User: The surface this nanobody covers is a patch of loops on cysteine dioxygenase from Thermoactinomycetaceae. What holds the two together?

Target sequence: MKYAKHIQNLLNLEGVNLDPRKDASHYYQAMCRLLQASDCTIDRIAPYLTAPVAPLEYGRNQIYCSDLFEVIVLHVPPNVETPIHDHGEACCCVHVIKGSTLNRVYRKGADESLHILSSNHFAAGEFFYSPHGQIHSMYNPTDQPFVTLHVYTPPISGNHIYPHNVLQSHKEGV

Starting nanobody: DVQLVESGGGLVQPGGSLRLSCAASESNFRGYDMAWYRQGPGEQRELVAVIKSNGRTNYADSVKGRFTISRDNAKNMVYLLMSNLRPEDTAVYYCNRLLGNPWGQGTQVTVSS

Here is the predicted structure of the unmutated complex.
Amino acid sequence: MKYAKHIQNLLNLEGVNLDPRKDASHYYQAMCRLLQASDCTIDRIAPYLTAPVAPLEYGRNQIYCSDLFEVIVLHVPPNVETPIHDHGEACCCVHVIKGSTLNRVYRKGADESLHILSSNHFAAGEFFYSPHGQIHSMYNPTDQPFVTLHVYTPPISGNHIYPHNVLQSHKEGV
Amino acid sequence: DVQLVESGGGLVQPGGSLRLSCAASESNFRGYDMAWYRQGPGEQRELVAVIKSNGRTNYADSVKGRFTISRDNAKNMVYLLMSNLRPEDTAVYYCNRLLGNPWGQGTQVTVSS
């Protein structure tokens, strides 16, 4: 069975009963279990793992989209970063399938500048969550590509892209 | 809110050239990666060209060597110079921030013999 049909079946049977606006922690824990049970492997998602399709510097391939869920695969070469963005009304559960990614989370200041709130590494087998309105980017600081599976709830619409105008809070000696 | 206004489309013969323009109202324009997309009749919108905030460019294989994306950060403008146009390039062309929303009205390019 193609992975797209497999994940579609799981989301239709189990995912439709989850509401991240009602209980984000429950949603995340249940979605992680669902994605773990989906057994997402490189072999199963191989049709969605193309080299970056120019002009985009990384692969971004939609596997499945419904009114409730959007599922994509990212394939990110070394030293590539996604745009700094939010997901509008959507939240996102991310499963790292191969390699590792640096997830950078930002806060928007009153003057429209961005400040880094966190930078966390996630490796193959790990999950992370992007709640509604979170501003983030994903960066590959390593010399190997990474592959991630993303489930957006609902599908992305109305999201914002932010300029790379980041003010770094420097913590030297303070 | 960012407003993006595309212009410069029209009817051209195969082999002809057009220059599309995109005016942005964003104060931090120079920090954005900008892109041109196109949508042919009955087709999904496709990414055609990207210009990064640092000036680096990349192109879809179908247009590489014929199209040139450029920007003018002082004027908040993005351009797409299209050369050696083919009937397959017929589409509504849109500019946006790379992977951004929402979309403007676009500008129609028609390549017809």

Advisor: The structures are computed, and each swap's effect is inferred from predictions rather than measured. Numbering is sequential along each chain, not a standard antibody scheme.

The binder's Leu47, Val50 and Asn58 lie against the target's Pro55, while its Lys52 and Arg56 form salt bridges with the target's Glu57. CDR1 follows the target stretch from Ile161 to His164, and CDR3 reaches the target's Leu56, Pro83 and Ile161.

User: Taking swaps as binder positions throughout, what does Asn28→Arg do in CDR1?

Advisor: It ranks about level with the start, which remains the current lead. Arginine keeps asparagine's contact with the target's Pro163 and adds a salt bridge to its Glu112. Exposed charge pairs often gain little because they compete with water, which may apply here.

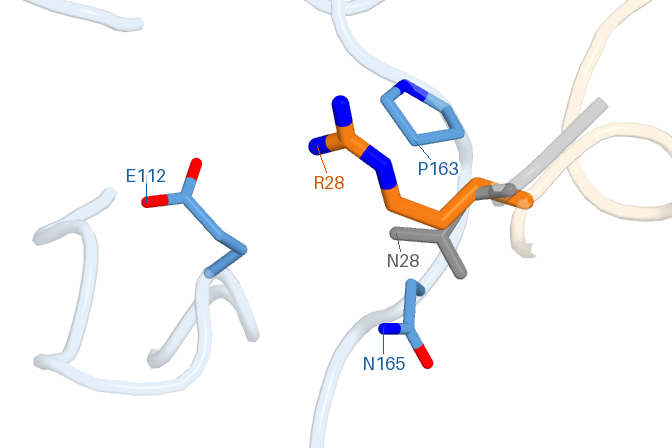
Asn28→Arg near the target's Glu112, Pro163 and Asn165, with the old side chain gray, the new one orange and target residues blue. The close-ups each come from a single predicted structure, whose polar contacts are dashed; the description keeps to bonds found in a majority of the models.

User: What about Ser53→Tyr in CDR2?

Advisor: This ranks higher and becomes the current lead. Serine has no lasting contact with the target, whereas tyrosine reaches the target's His164. The larger ring probably helps by covering surface that serine cannot reach.

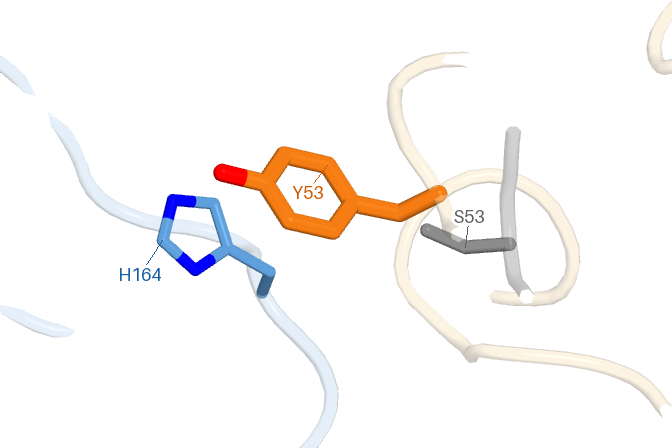
Ser53→Tyr beside the target's His164.

User: How does Tyr59→Trp/Leu98→Trp fare?

Advisor: The pair is predicted to be harmful and is dropped. Tyr59 in CDR2 only grazes the target's Ala54 and Pro55, and Leu98 in CDR3 brushes its Leu56 and Ile161. With both tryptophans, the binder cannot be placed reliably. Crowding is plausible, but either swap could be responsible.

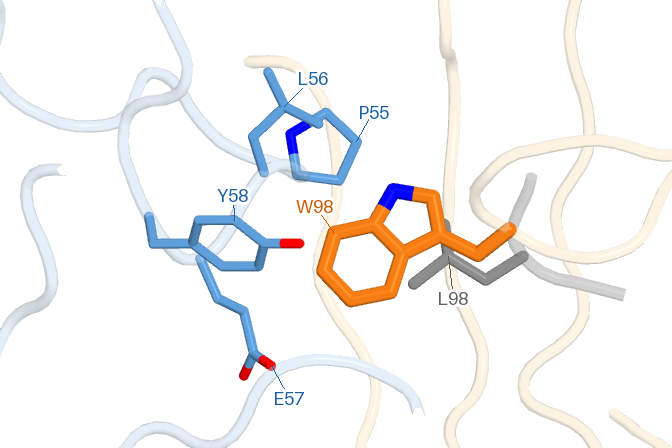
Leu98→Trp with the target's Pro55, Leu56, Glu57 and Tyr58.

User: And Asn28→Asp?

Advisor: The ranking hardly moves, so asparagine stays. Aspartate also rests against the target's Pro163. Elsewhere, the binder's Arg30 and Tyr53 pick up the target's Val166, and its Tyr32 meets Ile161, without evident benefit. With neutral, positive and negative residues ranking alike, charge seems unimportant at position 28.

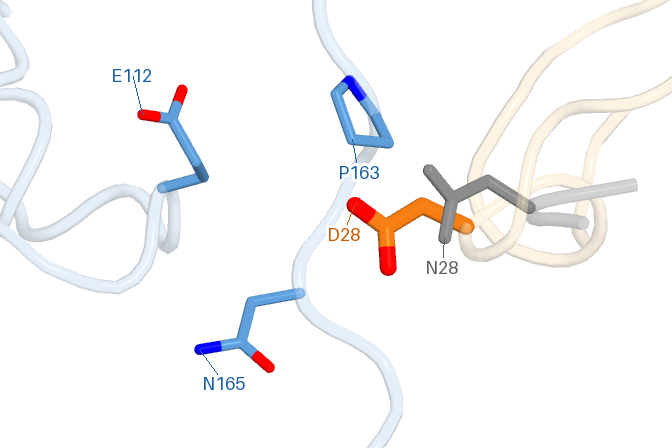
Asn28→Asp near the target's Glu112, Pro163 and Asn165.

User: What happens with Leu99→Tyr in CDR3?

Advisor: It is predicted to be helpful and joins the current lead. Leucine touches the target's Ile161, while tyrosine spans both Ile161 and Pro83. Aromatic rings sit well against proline, so broader nonpolar contact is a likely explanation.

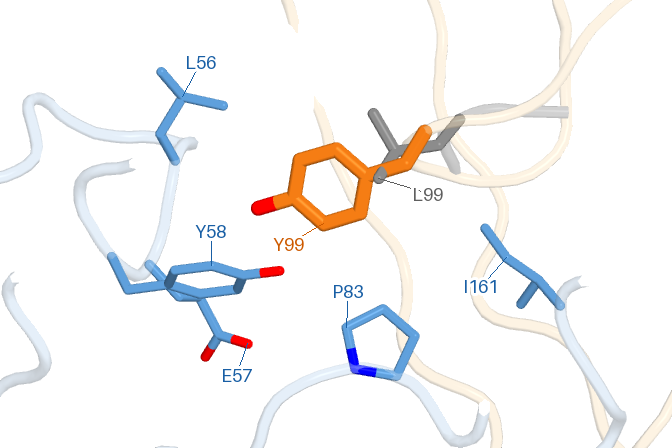
Leu99→Tyr among the target's Leu56, Glu57, Tyr58, Pro83 and Ile161.

User: How about Tyr32→Phe/Tyr59→Leu?

Advisor: Together they rank higher, and both carry forward. In CDR1, phenylalanine lacks tyrosine's hydroxyl but lies against the same target residues, Tyr162 and Pro163. Position 59 still only skims the target's Ala54 and Pro55. The contacts do not explain the gain, and this round cannot separate the swaps.

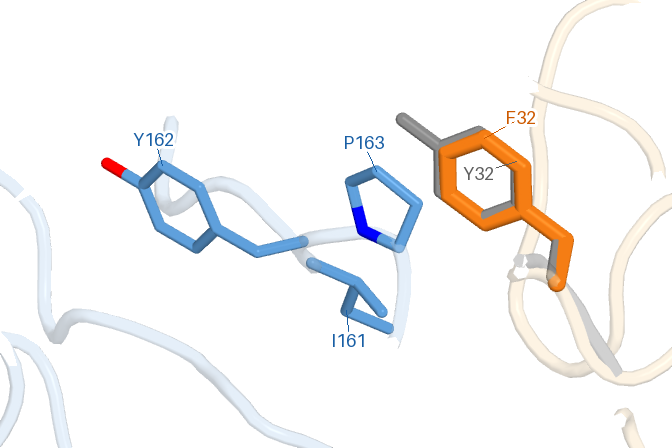
Tyr32→Phe beside the target's Ile161, Tyr162 and Pro163.

User: What comes of Arg56→Lys/Tyr99→Arg?

Advisor: That variant ranks lower, leaving the current lead unchanged. Lys56 in CDR2 preserves the salt bridge to the target's Glu57. Arg99 gives up tyrosine's contacts with the target's Leu56, Pro83 and Ile161, instead touching and hydrogen bonding to its Tyr58, close to its like-charged Arg60.

The binder's Phe32 gains the target's Ile161, but its Asn28 and Asn58 lose hydrogen bonds to the target's Asn165 and Pro55 backbone, respectively. Lost nonpolar contact and repulsion at position 99 are plausible causes, though neither swap is tested alone.

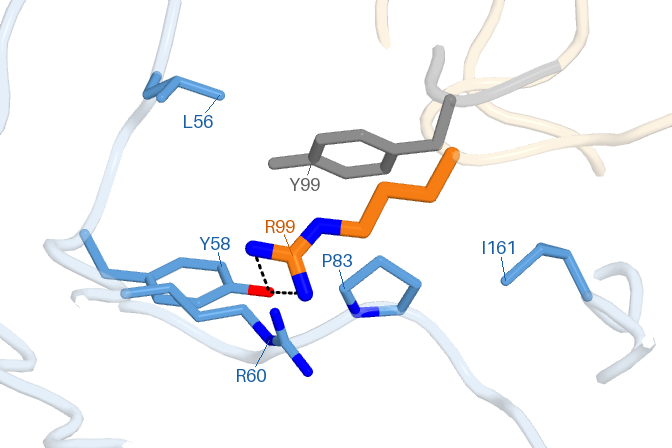
Tyr99→Arg among the target's Leu56, Tyr58, Arg60, Pro83 and Ile161.

User: And Phe32→Leu/Val50→Trp?

Advisor: These rank much lower and are set aside. In the current lead, Phe32 covers the target's Tyr162 and Pro163, and Val50 in CDR2 meets its Pro55. The variant has no dependable placement. Losing a flat ring could matter, as could forcing tryptophan into valine's space.

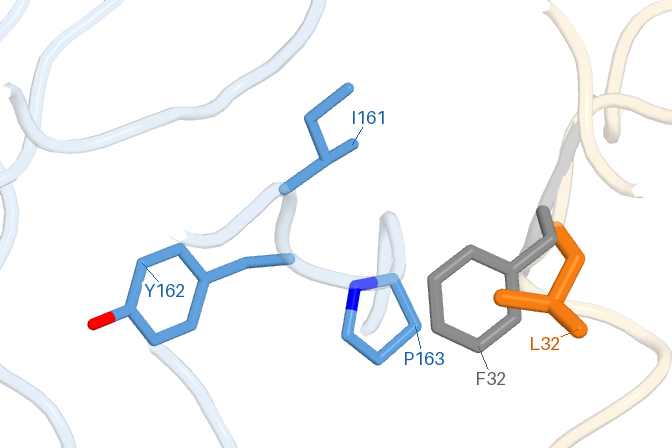
Phe32→Leu, overlaid on the earlier design's pose, with the target's Ile161, Tyr162 and Pro163.

User: Where does Gly31→Ser/Leu59→Tyr land?

Advisor: It ranks far lower than the current lead and is not kept. Ser31 in CDR1 retains glycine's backbone-to-backbone hydrogen bond with the target's His164 and adds contact with that residue and Pro163. Tyr59, like leucine, only skirts the target's Ala54 and Pro55, while the binder's Asn28 loses its hydrogen bond to the target's Asn165.

These changes hardly explain so large a fall. Glycine may allow a backbone shape that serine resists, or restoring Tyr59 may undo an earlier gain.

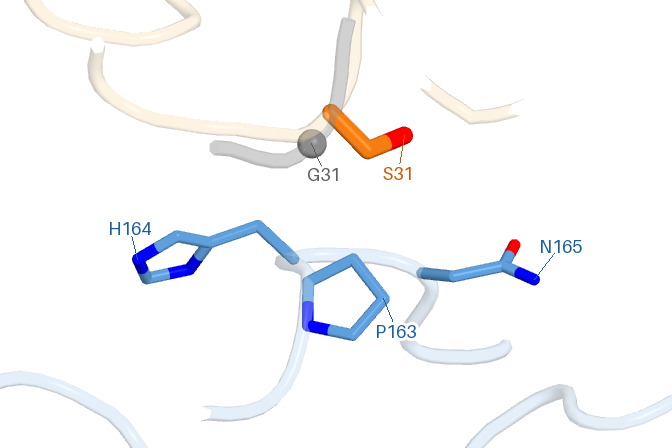
Gly31→Ser beside the target's Pro163, His164 and Asn165.

User: What is the prediction for Phe32→Asp/Leu98→Ile?

Advisor: The combination is predicted to be very harmful, so both original residues stay. No trustworthy arrangement of the complex emerges. Aspartate puts a charge where a ring lay against the target's Tyr162 and Pro163, which seems a poor match. Leu98 has only glancing contact with the target's Leu56 and Ile161, but isoleucine's different branching could also disturb the loop.

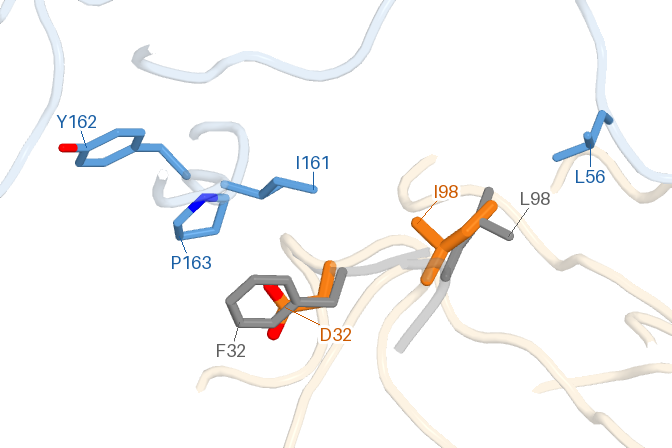
Phe32→Asp/Leu98→Ile with the target's Leu56, Ile161, Tyr162 and Pro163.

User: How does Tyr53→Thr/Asn58→Trp compare?

Advisor: It ranks much lower and is discarded. In the current lead, Tyr53 touches and hydrogen bonds to the target's His164. The binder's Asn58, also in CDR2, leans on the target's Pro55 and hydrogen bonds to its backbone. The variant's position on the target is uncertain. Threonine may be too short, tryptophan too bulky, or both.

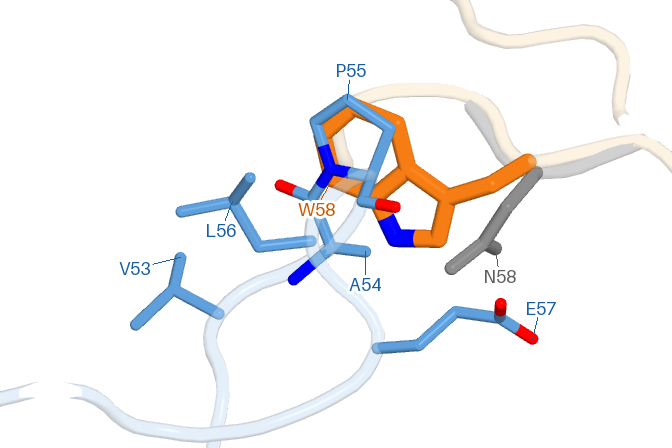
Asn58→Trp, overlaid on the earlier design's pose, with the target's Val53, Ala54, Pro55, Leu56 and Glu57.

User: What does Arg97→Val do in CDR3?

Advisor: Valine ranks higher and enters the current lead. Arginine by now only brushes the target's Ile161, whereas valine sits against it. A compact nonpolar side chain probably suits that neighbor better than a long, charged one. The binder's Arg30 and Tyr53 also gain the target's Val166, although its Tyr99 loses Ile161 and its Asn28 loses the hydrogen bond to Asn165.

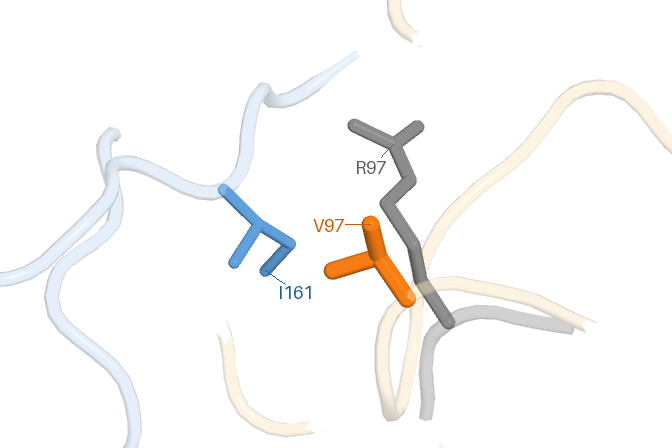
Arg97→Val beside the target's Ile161.

User: And Phe32→Tyr on its own?

Advisor: It is predicted to be harmless, with no real gain, so phenylalanine stays. Either ring rests against the target's Tyr162 and Pro163. The hydroxyl's apparent irrelevance suggests that Leu59 drove the earlier gain from Tyr32→Phe/Tyr59→Leu, though the surrounding sequence has since changed.

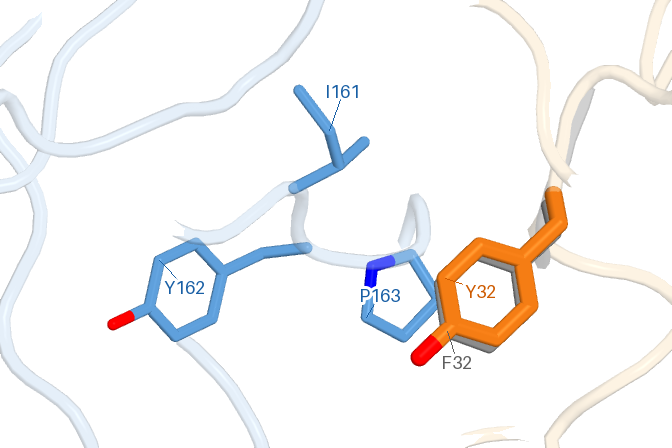
Phe32→Tyr with the target's Ile161, Tyr162 and Pro163.

User: What about Phe32→Val/Lys52→Ile?

Advisor: The design ranks far lower, and neither swap is retained. The prediction yields no reliable binding geometry. Valine removes the ring facing the target's Tyr162 and Pro163, and isoleucine cannot make the salt bridge that Lys52 in CDR2 forms with the target's Glu57. Either loss could account for the drop.

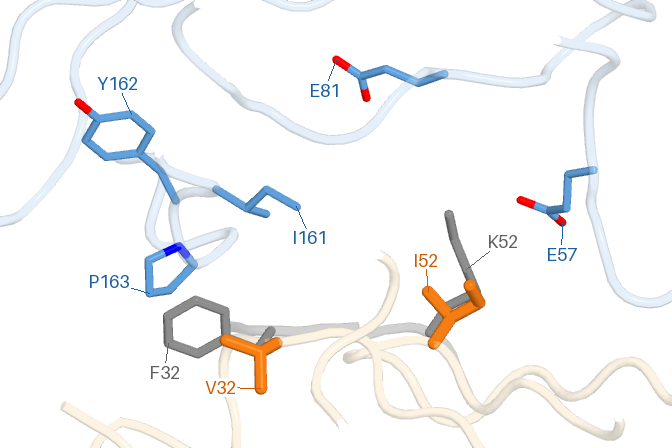
Phe32→Val/Lys52→Ile with the target's Glu57, Glu81, Ile161, Tyr162 and Pro163.

User: How does Asn58→Ser/Gly100→Ala turn out?

Advisor: The pair is predicted to be helpful and becomes part of the current lead. Ser58 still touches the target's Pro55 but loses the hydrogen bond to its backbone. Ala100 in CDR3, like glycine, only grazes the target's Ile161.

Meanwhile, the binder's Tyr99 gains hydrogen bonds to the side chain and backbone of the target's Glu57, and its Tyr53 lets go of Val166. A small repositioning may improve Tyr99's fit, but neither swap can be credited alone.

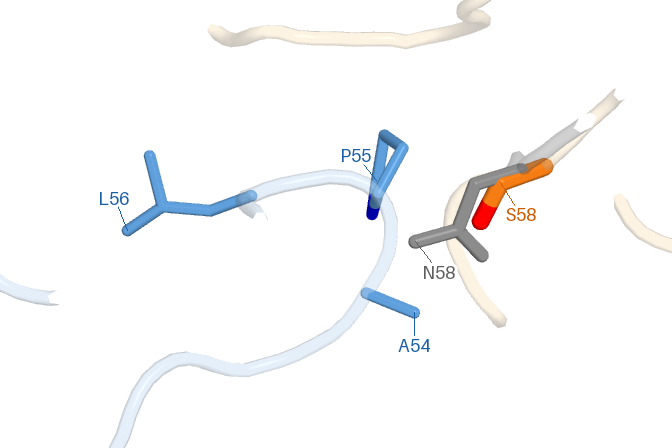
Asn58→Ser beside the target's Ala54, Pro55 and Leu56.

User: Which design is best overall?

Advisor: The current lead, carrying Tyr32→Phe/Ser53→Tyr/Asn58→Ser/Tyr59→Leu/Arg97→Val/Leu99→Tyr/Gly100→Ala. It ranks far higher than the start and has a confidently predicted interface, though whether it really binds is unknown.

Final nanobody: DVQLVESGGGLVQPGGSLRLSCAASESNFRGFDMAWYRQGPGEQRELVAVIKYNGRTSLADSVKGRFTISRDNAKNMVYLLMSNLRPEDTAVYYCNVLYANPWGQGTQVTVSS

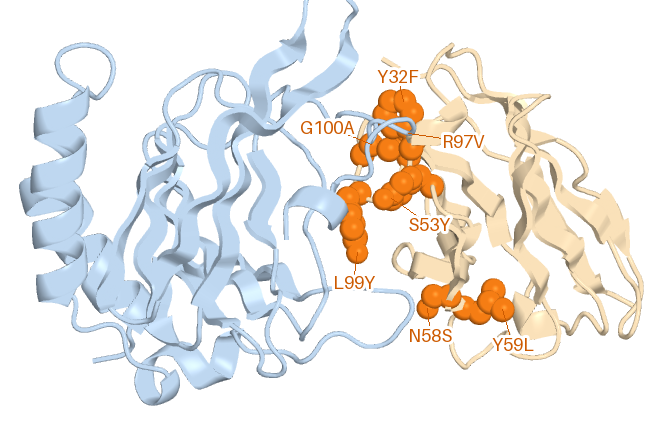
The whole final complex, with the target pale blue, the binder pale orange and side chains that differ from the start as orange spheres.

User: What does this target want from a binder?

Advisor: The predictions favor covering both its Pro55 loop and its Ile161 to Val166 stretch. At the first, the binder's Leu47, Val50 and Ser58 surround Pro55 with modestly sized side chains, and its Lys52 supplies a positive partner for Glu57. Tyrosine suits binder position 99, meeting the target's Leu56, Tyr58 and Pro83 while hydrogen bonding to Glu57.

Along the second, they favor an aromatic ring at binder position 32 against Tyr162 and Pro163, tyrosine at 53 against His164, and valine at 97 near Ile161. The binder's Gly31 holds the target's His164 through its backbone. Leucine appears preferable at 59, while 28 tolerates either charge.

The predictions disfavor variants with a nonaromatic residue at 32, serine at 31, isoleucine at 52, arginine at 99, or tryptophan at 50, 58, 59 or 98. Each of those comes paired with another swap, so these cautions apply most firmly to the combinations tried.